The binder, a nanobody, covers a surface of a Helicobacter DUF493 domain-containing protein that runs from an acidic helix, across a loop, to neighbouring strands bearing aromatic and polar side chains. The structures and binding effects described here are computed, and none has been measured.

Target sequence: MQHIEGKPDITYPCQWEYRIVGEKQHRIEEIVGDIMQKPYYLEVKNHSSGGRFVSMHLSTMVDSEEERNEIFSKLANHKEIKMVI

Starting binder: QVQLQESGGGLVQPGGSLRLSCAASGSTEKHYFMGWYRQTPGNQRELVATISHFGRTEYADSLKGRFTISRENAENTVYLQMNSLKPEDTAIYYCKYEFMRRGSPPQVYWGQGTQVTVSS

Here is the predicted structure of the unmutated complex.
């Protein structure tokens, strides 16, 4: 699910999905496991042609915009994570 | 349907130790959290400790150092080692099992609870 621009009214708690790109699936799994302190769902979505990158979808319930952004920042700032959407 | 079997509660003197266990059955979830909560009469359940399937733990601040949560991968079983027990640790201790599937709210299962009584 893409982030909605224009600051729509979001009712919390809500389910939020992040798209995470990195080179190694097992490392993304470990990184997410280290960051998340609450139940989450994580699955492989696809691999790049040639297998260099893997895209994984992380879904969790977020209780506030602050928590949503904190999770984003921890993921995006990790040096083994190529991209977070 | 997840079922939780708790054991290990009982009566113990101050300063003593107990080890609680909780075995989960009926679940094949890959990413789960298990934990222990406790409740005294007239109060809300409070967190004691949680552990994830990766072994990441969290404790109530007041209980750090006295209580240790651990798990056995092959059996979906978690343990709570309680040391240096005090009368204020007297409570019903509940096992909790949580997981999430895509597109659904978190699913939560509670055990029936096991009584821990710390008294001379």

Numbering is sequential along each chain. Each mutant is compared with the reference, the best design so far, and all swaps are in the binder.

## Mutant 1

Phe33Asp/Phe54Tyr/Phe99Thr/Pro106Ala alters all three binding loops. Phe33 lies along the target's Gln37 to Tyr40, Phe54 against its Glu29 and Gly33, and Pro106 on its Met61; Phe99 grazes its Pro39. The predicted result is a large setback. No reliable pose emerges. Putting a carboxylate where a ring covers the target's loop is a plausible cause, though the swaps cannot be separated.

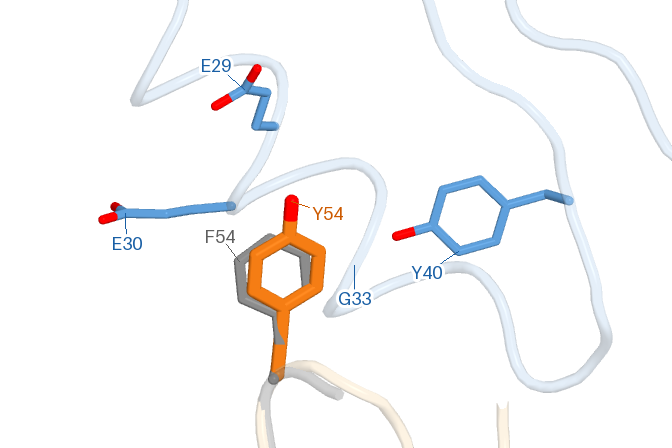
Phe54Tyr is laid onto the earlier pose near the target's Glu29 and Gly33, with the old side chain gray, the new one orange and target residues blue. These views use one predicted model apiece and draw its polar contacts as dashes; the text follows the consensus of the predictions, so the two can differ.

## Mutant 2

In Glu58Leu/Arg102Ile/Pro106Ser, Glu58 only brushes the target's Gln37, Arg102 pairs with its Glu17 and Glu43 and leans on its Tyr41, and Pro106 meets its Met61. Compared with the reference, the mutant shows a loss of predicted affinity. Its placement is uncertain. Isoleucine cannot form salt bridges and serine lacks proline's rigidity; either could contribute.

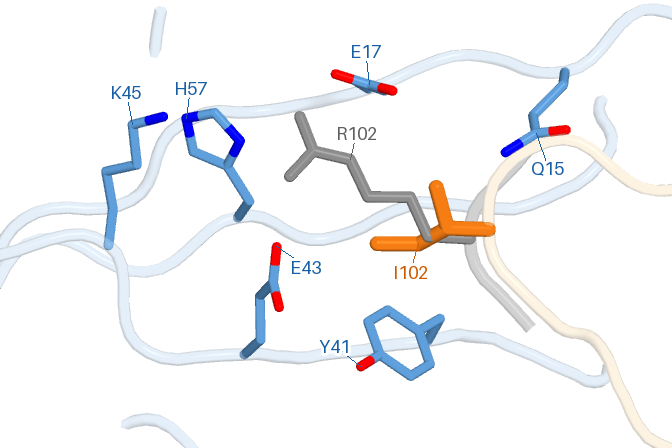
Arg102Ile is shown with the target's Glu17, Tyr41 and Glu43.

## Mutant 3

His31Tyr/Arg56Lys/Phe99Tyr changes a histidine resting on the target's Tyr40 and Leu42, an arginine salt-bridged to its Asp34, and a ring at the edge of its Pro39. Swap these in and the binder is predicted to bind more strongly, so it becomes the reference.

Tyr31 keeps the packing and adds a hydrogen bond to the target's Glu29. Lys56 bonds to the backbone of the target's Asp34, while Tyr99 stays peripheral. Tyrosine's longer polar reach may explain the gain, but it is not tested alone.

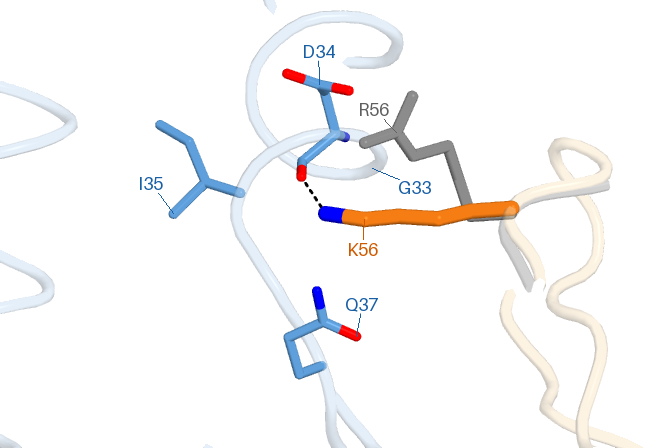
Arg56Lys is shown beside the target's Asp34 and Gln37.

## Mutant 4

Phe33Ile/Met100Asn/Pro105Tyr replaces the ring over the target's loop, a methionine touching its Gln15, Pro39, Tyr40, Ser59 and Thr60, and a proline skimming its Gln15. When these swaps are applied, the modelled binding weakens.

Ile33 reaches only the target's Lys38 and Pro39. Asn100 hydrogen-bonds to the target's Gln15 but loses its Ser59 and Thr60, and Tyr105 finds its Met61. The new contacts apparently do not repay the lost coverage.

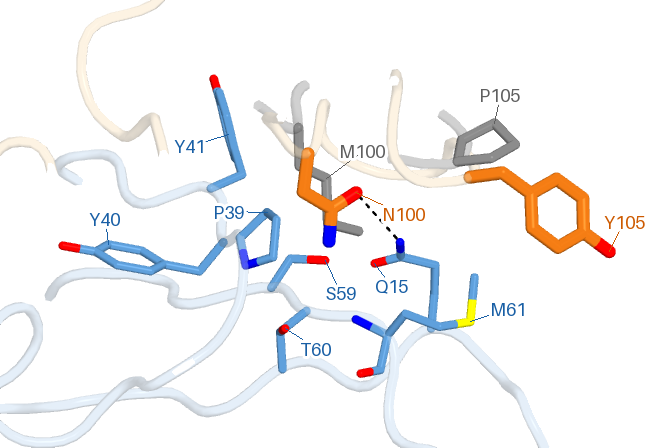
Met100Asn and Pro105Tyr are shown with the target's Gln15, Pro39, Tyr40 and Met61.

## Mutant 5

Phe33Arg/Glu98Gln/Ser104Ala involves the same ring, a glutamate against the target's Pro39, and a serine whose backbone bonds to its Gln15. The computed call is binding much weakened relative to the reference. The mutant finds no settled pose. The last two swaps are conservative, so suspicion falls on arginine, which brings a flexible, charged chain near the target's Lys38.

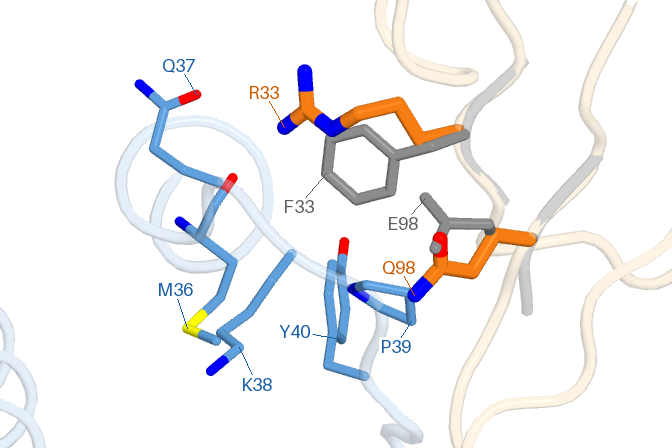
Phe33Arg and Glu98Gln are laid onto the earlier pose beside the target's Lys38, Pro39 and Tyr40.

## Mutant 6

In Tyr31Asn/Pro106His, the tyrosine links the target's Glu29, Tyr40 and Leu42, and the proline touches its Pro39 and Met61. The prediction amounts to a severe setback. No dependable complex forms. Asparagine is probably too short to cover the tyrosine's patch, and histidine is bulkier and more polar than proline.

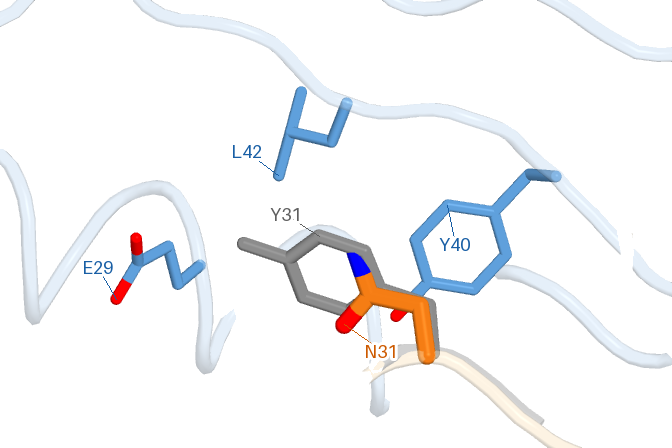
Tyr31Asn is shown with the target's Glu29, Tyr40 and Leu42.

## Mutant 7

Tyr31Phe/Tyr99Leu/Arg102Ser/Pro105Asp removes the hydroxyl bonded to the target's Glu29 and the arginine engaging its Tyr41 and Glu43. Tyr99 and Pro105 lightly touch the target's Pro39 and Gln15, respectively. Against the reference, this binder shows a large drop in predicted affinity. Its pose is unresolved. Losing polar links at both ends of the interface may be too costly.

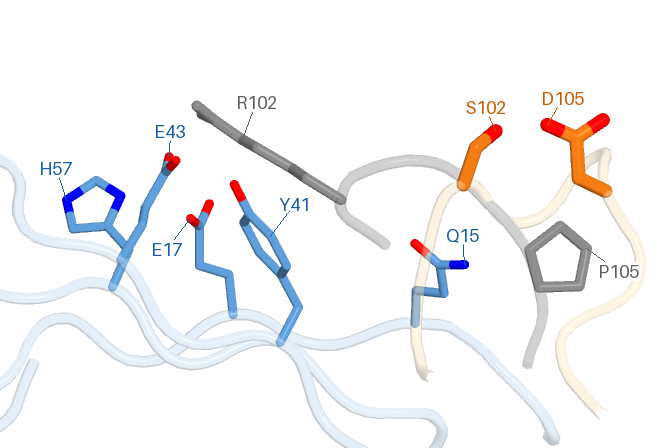
Arg102Ser and Pro105Asp are laid onto the earlier pose near the target's Gln15, Tyr41 and Glu43.

## Mutant 8

Lys56Phe/Tyr99Phe/Arg102Lys/Pro106Leu changes the lysine bonded to the target's Asp34 backbone, the arginine at its Tyr41 and Glu43, and the two residues beside its Pro39. With these in place, the binder is expected to be far weaker. It cannot be positioned with confidence. Phenylalanine has no side-chain donor to replace lysine's, and leucine frees a backbone that proline restrains; both may matter.

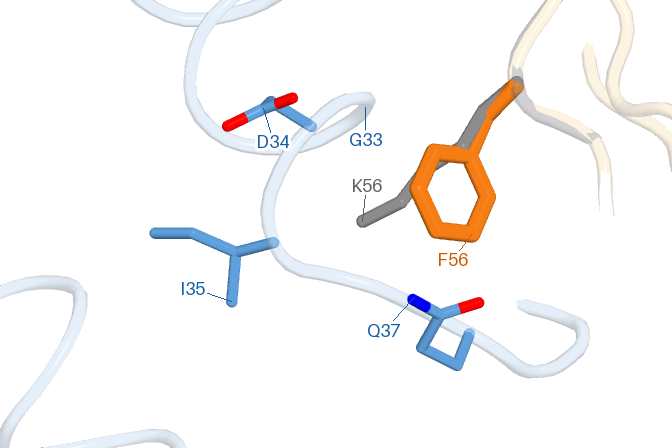
Lys56Phe is laid onto the earlier pose near the target's Asp34 and Gln37.

## Mutant 9

Tyr99Arg/Arg101Glu alters two marginal residues, which graze the target's Pro39 and Tyr41, respectively. Once the pair is applied, binding is predicted to weaken. Both remain marginal, with Glu101 now near the target's Gln15, but the binder's Ser104 loses its backbone bond to that glutamine. The altered charges may shift the loop, though the contacts explain little.

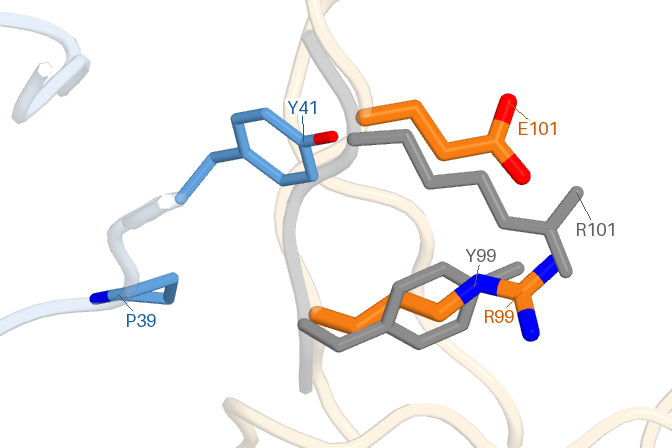
Tyr99Arg and Arg101Glu are shown with the target's Pro39 and Tyr41.

## Mutant 10

In Phe54Gly/Arg101Ser/Pro105Gly/Gln107Ile, Phe54 lies on the target's helix at Glu29, Glu30 and Gly33. Arg101 and Pro105 skim the target's Tyr41 and Gln15, and Gln107 has no lasting contact. The computed verdict is improved binding, and this mutant becomes the reference.

Gly54 and Ile107 make no stable contact, while Ser101 and Gly105 brush the target's Gln15. The binder's Met100 gains the target's Tyr41 and Met61 but loses its Ser59, and Ser104 gives up its backbone bond. Smaller side chains may let the methionine settle better. The ring at 54 appears dispensable in this setting.

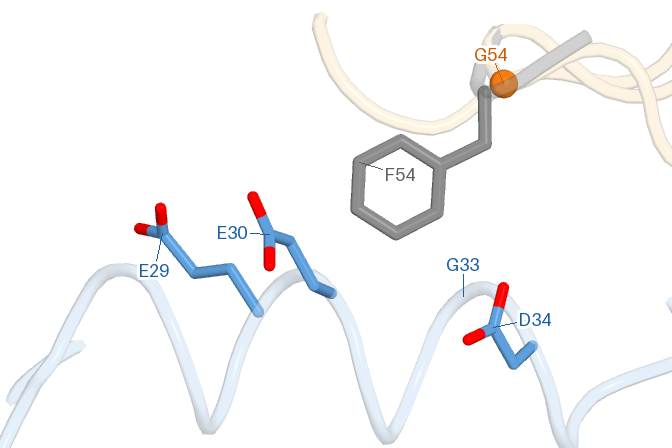
Phe54Gly is shown beside the target's Glu29, Glu30 and Gly33.

## Mutant 11

Lys56Ala/Ser101Tyr/Pro106Met replaces a lysine that bonds to the target's Asp34 and touches its Gln37, a serine at the edge of its Gln15, and the proline on its Met61. In sum, the model gives a major setback. No credible pose remains. Alanine cannot keep the lysine's bond, and the other swaps may crowd or reshape their loop.

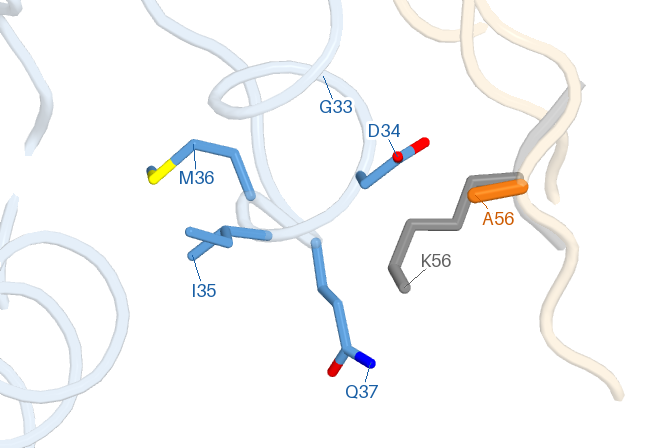
Lys56Ala is shown with the target's Asp34 and Gln37.

## Mutant 12

Phe33Leu/Lys56Arg/Arg102Lys keeps each residue's broad character. The originals contact the target's loop, its Asp34 and Gln37, and its Tyr41 and Glu43, respectively. Relative to the reference, predicted affinity falls.

Leu33 loses steady contact, and Arg56 touches the target's Gln37 but drops the bond to its Asp34. Lys102 preserves the salt bridge, still near the target's like-charged Lys45. Shape seems to count at 33, where hydrophobicity alone does not hold the contact.

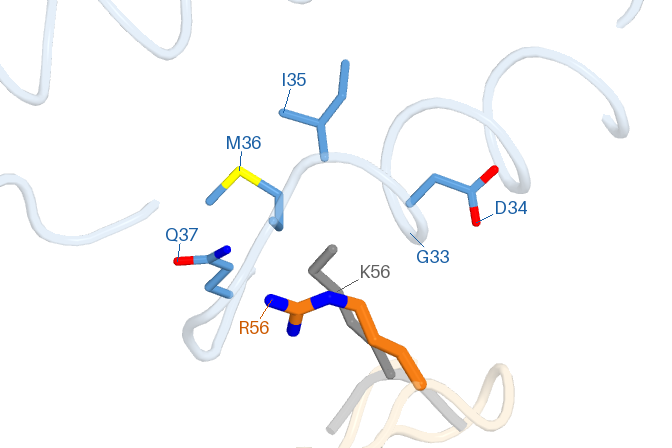
Lys56Arg is shown with the target's Asp34 and Gln37.

## Mutant 13

His53Ser/Val108Ala shortens a histidine hydrogen-bonded to the target's Tyr40 and a valine with no persistent contact. Swap these in and the result is a stronger predicted binder, which becomes the reference. Neither new residue holds onto the target, so the contacts do not explain the gain.

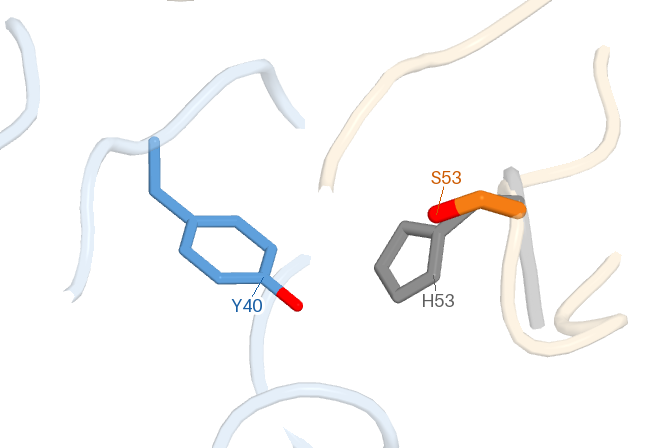
His53Ser is shown beside the target's Tyr40.

## Mutant 14

In Glu58Asn/Arg102Leu/Gly103Tyr, Glu58 grazes the target's Gln37, Arg102 engages its Tyr41 and Glu43, and Gly103 makes no regular contact. When these swaps are applied, binding should strengthen, according to the model, and they are carried forward.

Only Leu102 engages the target, nestling against its Tyr41 and His57 and bonding through the backbone to its Gln15. Nonpolar packing on these rings may outweigh an exposed salt bridge. Isoleucine here belonged to a weaker mutant, so branching or the accompanying swaps probably matter too.

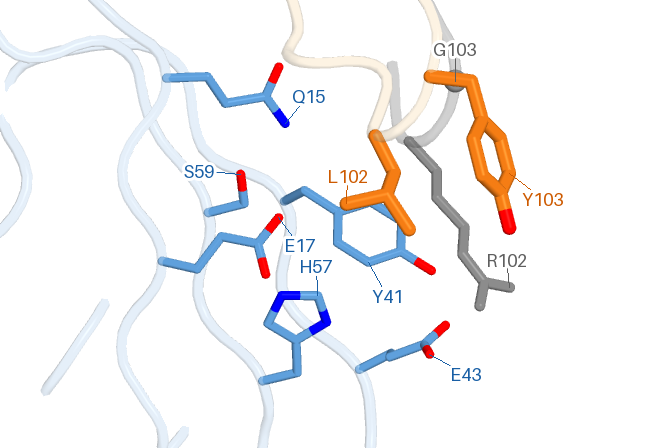
Arg102Leu and Gly103Tyr are shown with the target's Gln15, Tyr41 and His57.

## Mutant 15

Tyr31Lys/Phe33Ser/Tyr99Asp replaces the ring spanning the target's Glu29, Tyr40 and Leu42, the ring along its loop, and the ring bordering its Pro39. The computed call is much weaker binding than the reference. The pose is indeterminate, plausibly because little aromatic surface remains to cover the target's Pro39 and Tyr40.

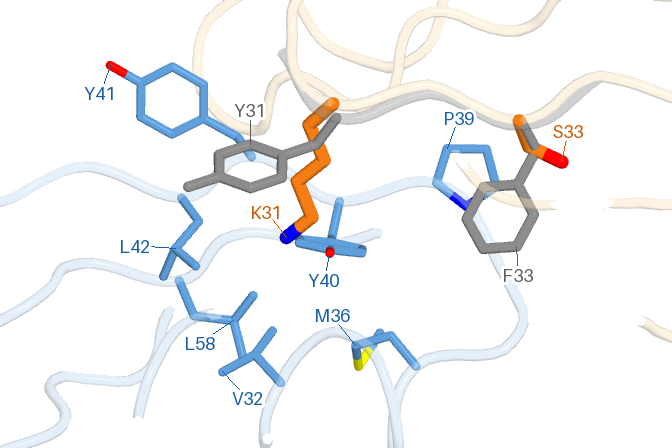
Tyr31Lys and Phe33Ser are laid onto the earlier pose near the target's Pro39, Tyr40 and Leu42.

## Mutant 16

Tyr31His/Leu102Glu/Ile107Asn changes the tyrosine bonded to the target's Glu29, the leucine on its Tyr41 and His57, and a non-contacting isoleucine. The predicted outcome is a setback.

His31 still rests on the target's Tyr40 and Leu42 but misses its Glu29. Glu102 keeps leucine's contacts and hydrogen-bonds to both rings, and the backbones of the binder's Ser101 and Gly105 gain bonds to the target's Gln15. These may fail to offset the lost bond, or the cost of stripping water from a carboxylate.

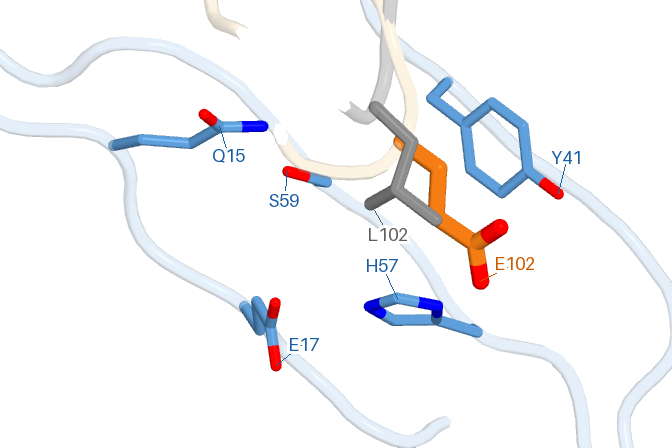
Leu102Glu is shown with the target's Gln15, Tyr41 and His57.

## Mutant 17

Phe33Ile/Met100Leu alters the ring on the target's loop and the methionine touching its Gln15, Pro39 to Tyr41, Thr60 and Met61. Beside the reference, the mutant shows lower predicted affinity.

Ile33 again reaches only the target's Lys38 and Pro39. Leu100 gains the target's Ser59 but loses its Gln15, Tyr41 and Met61, and the binder's Leu102 slips off the target's His57. Branched chains seem to cover less of this surface.

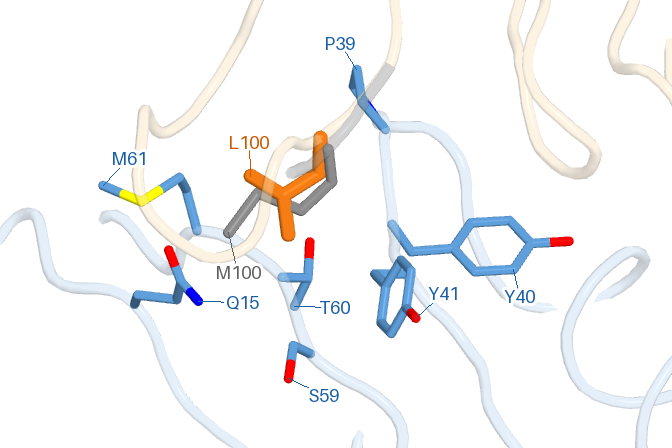
Met100Leu is shown among the target's Pro39, Tyr40, Ser59 and Thr60.

## Mutant 18

Tyr31His/Lys56Arg/Leu102Glu changes the residues bonded to the target's Glu29, Asp34 and Gln15, respectively. With these swaps, the binder ends up weaker in the model.

Arg56 keeps the backbone bond to the target's Asp34 but lies less closely against it. His31 again misses the target's Glu29, and Glu102 bonds to its Gln15 and Tyr41 but leaves its His57. Because His31 and Glu102 are only introduced together, their shares of the loss are unknown.

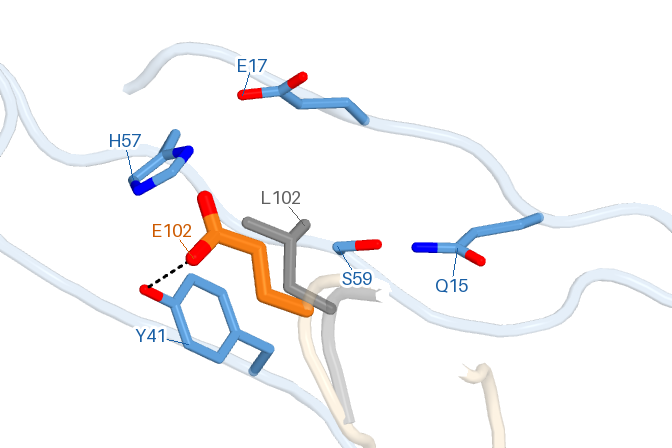
Leu102Glu is shown near the target's Gln15, Tyr41 and His57.

## The resulting design

The best design is mutant 14, which also carries the swaps of mutants 3, 10 and 13. It has a confidently modelled interface and is predicted to bind far better than the start.

Final binder: QVQLQESGGGLVQPGGSLRLSCAASGSTEKYYFMGWYRQTPGNQRELVATISSGGKTNYADSLKGRFTISRENAENTVYLQMNSLKPEDTAIYYCKYEYMSLYSGPIAYWGQGTQVTVSS

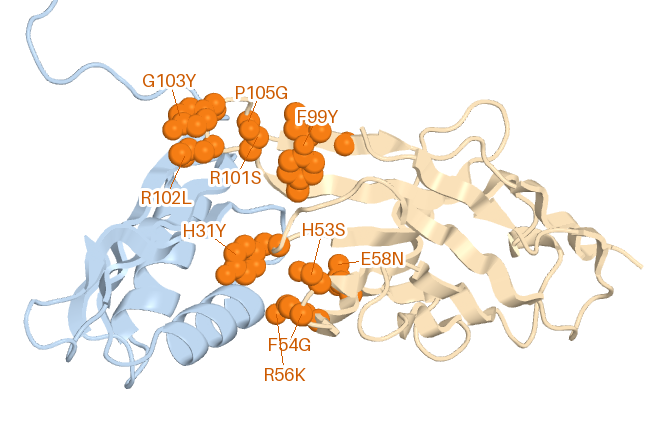
The final complex shows the target in pale blue, the binder in pale orange and the side chains that differ from the start as orange spheres.

## What this target wants

The predictions favor broad coverage of the target's loop and adjoining strands. That means phenylalanine at binder position 33 along the target's Gln37 to Tyr40, and a long, flexible methionine at 100 reaching from its Pro39 to its Met61. Glu98 and Pro106 flank these contacts, and leucine at 102 suits the target's Tyr41 and His57.

Toward the acidic helix, they favor hydrogen-bond donors. Lys30 pairs with the target's Glu29, Tyr31 bonds to the same glutamate while covering the target's Tyr40 and Leu42, and Lys56 reaches the backbone of its Asp34. Small residues are accepted at binder positions 53 and 54.

The predictions argue against replacing Tyr31, Phe33, Met100 or Pro106, and against trading Leu102 for glutamate merely to add hydrogen bonds. Since every mutant combines swaps, these preferences are inferred from recurring patterns.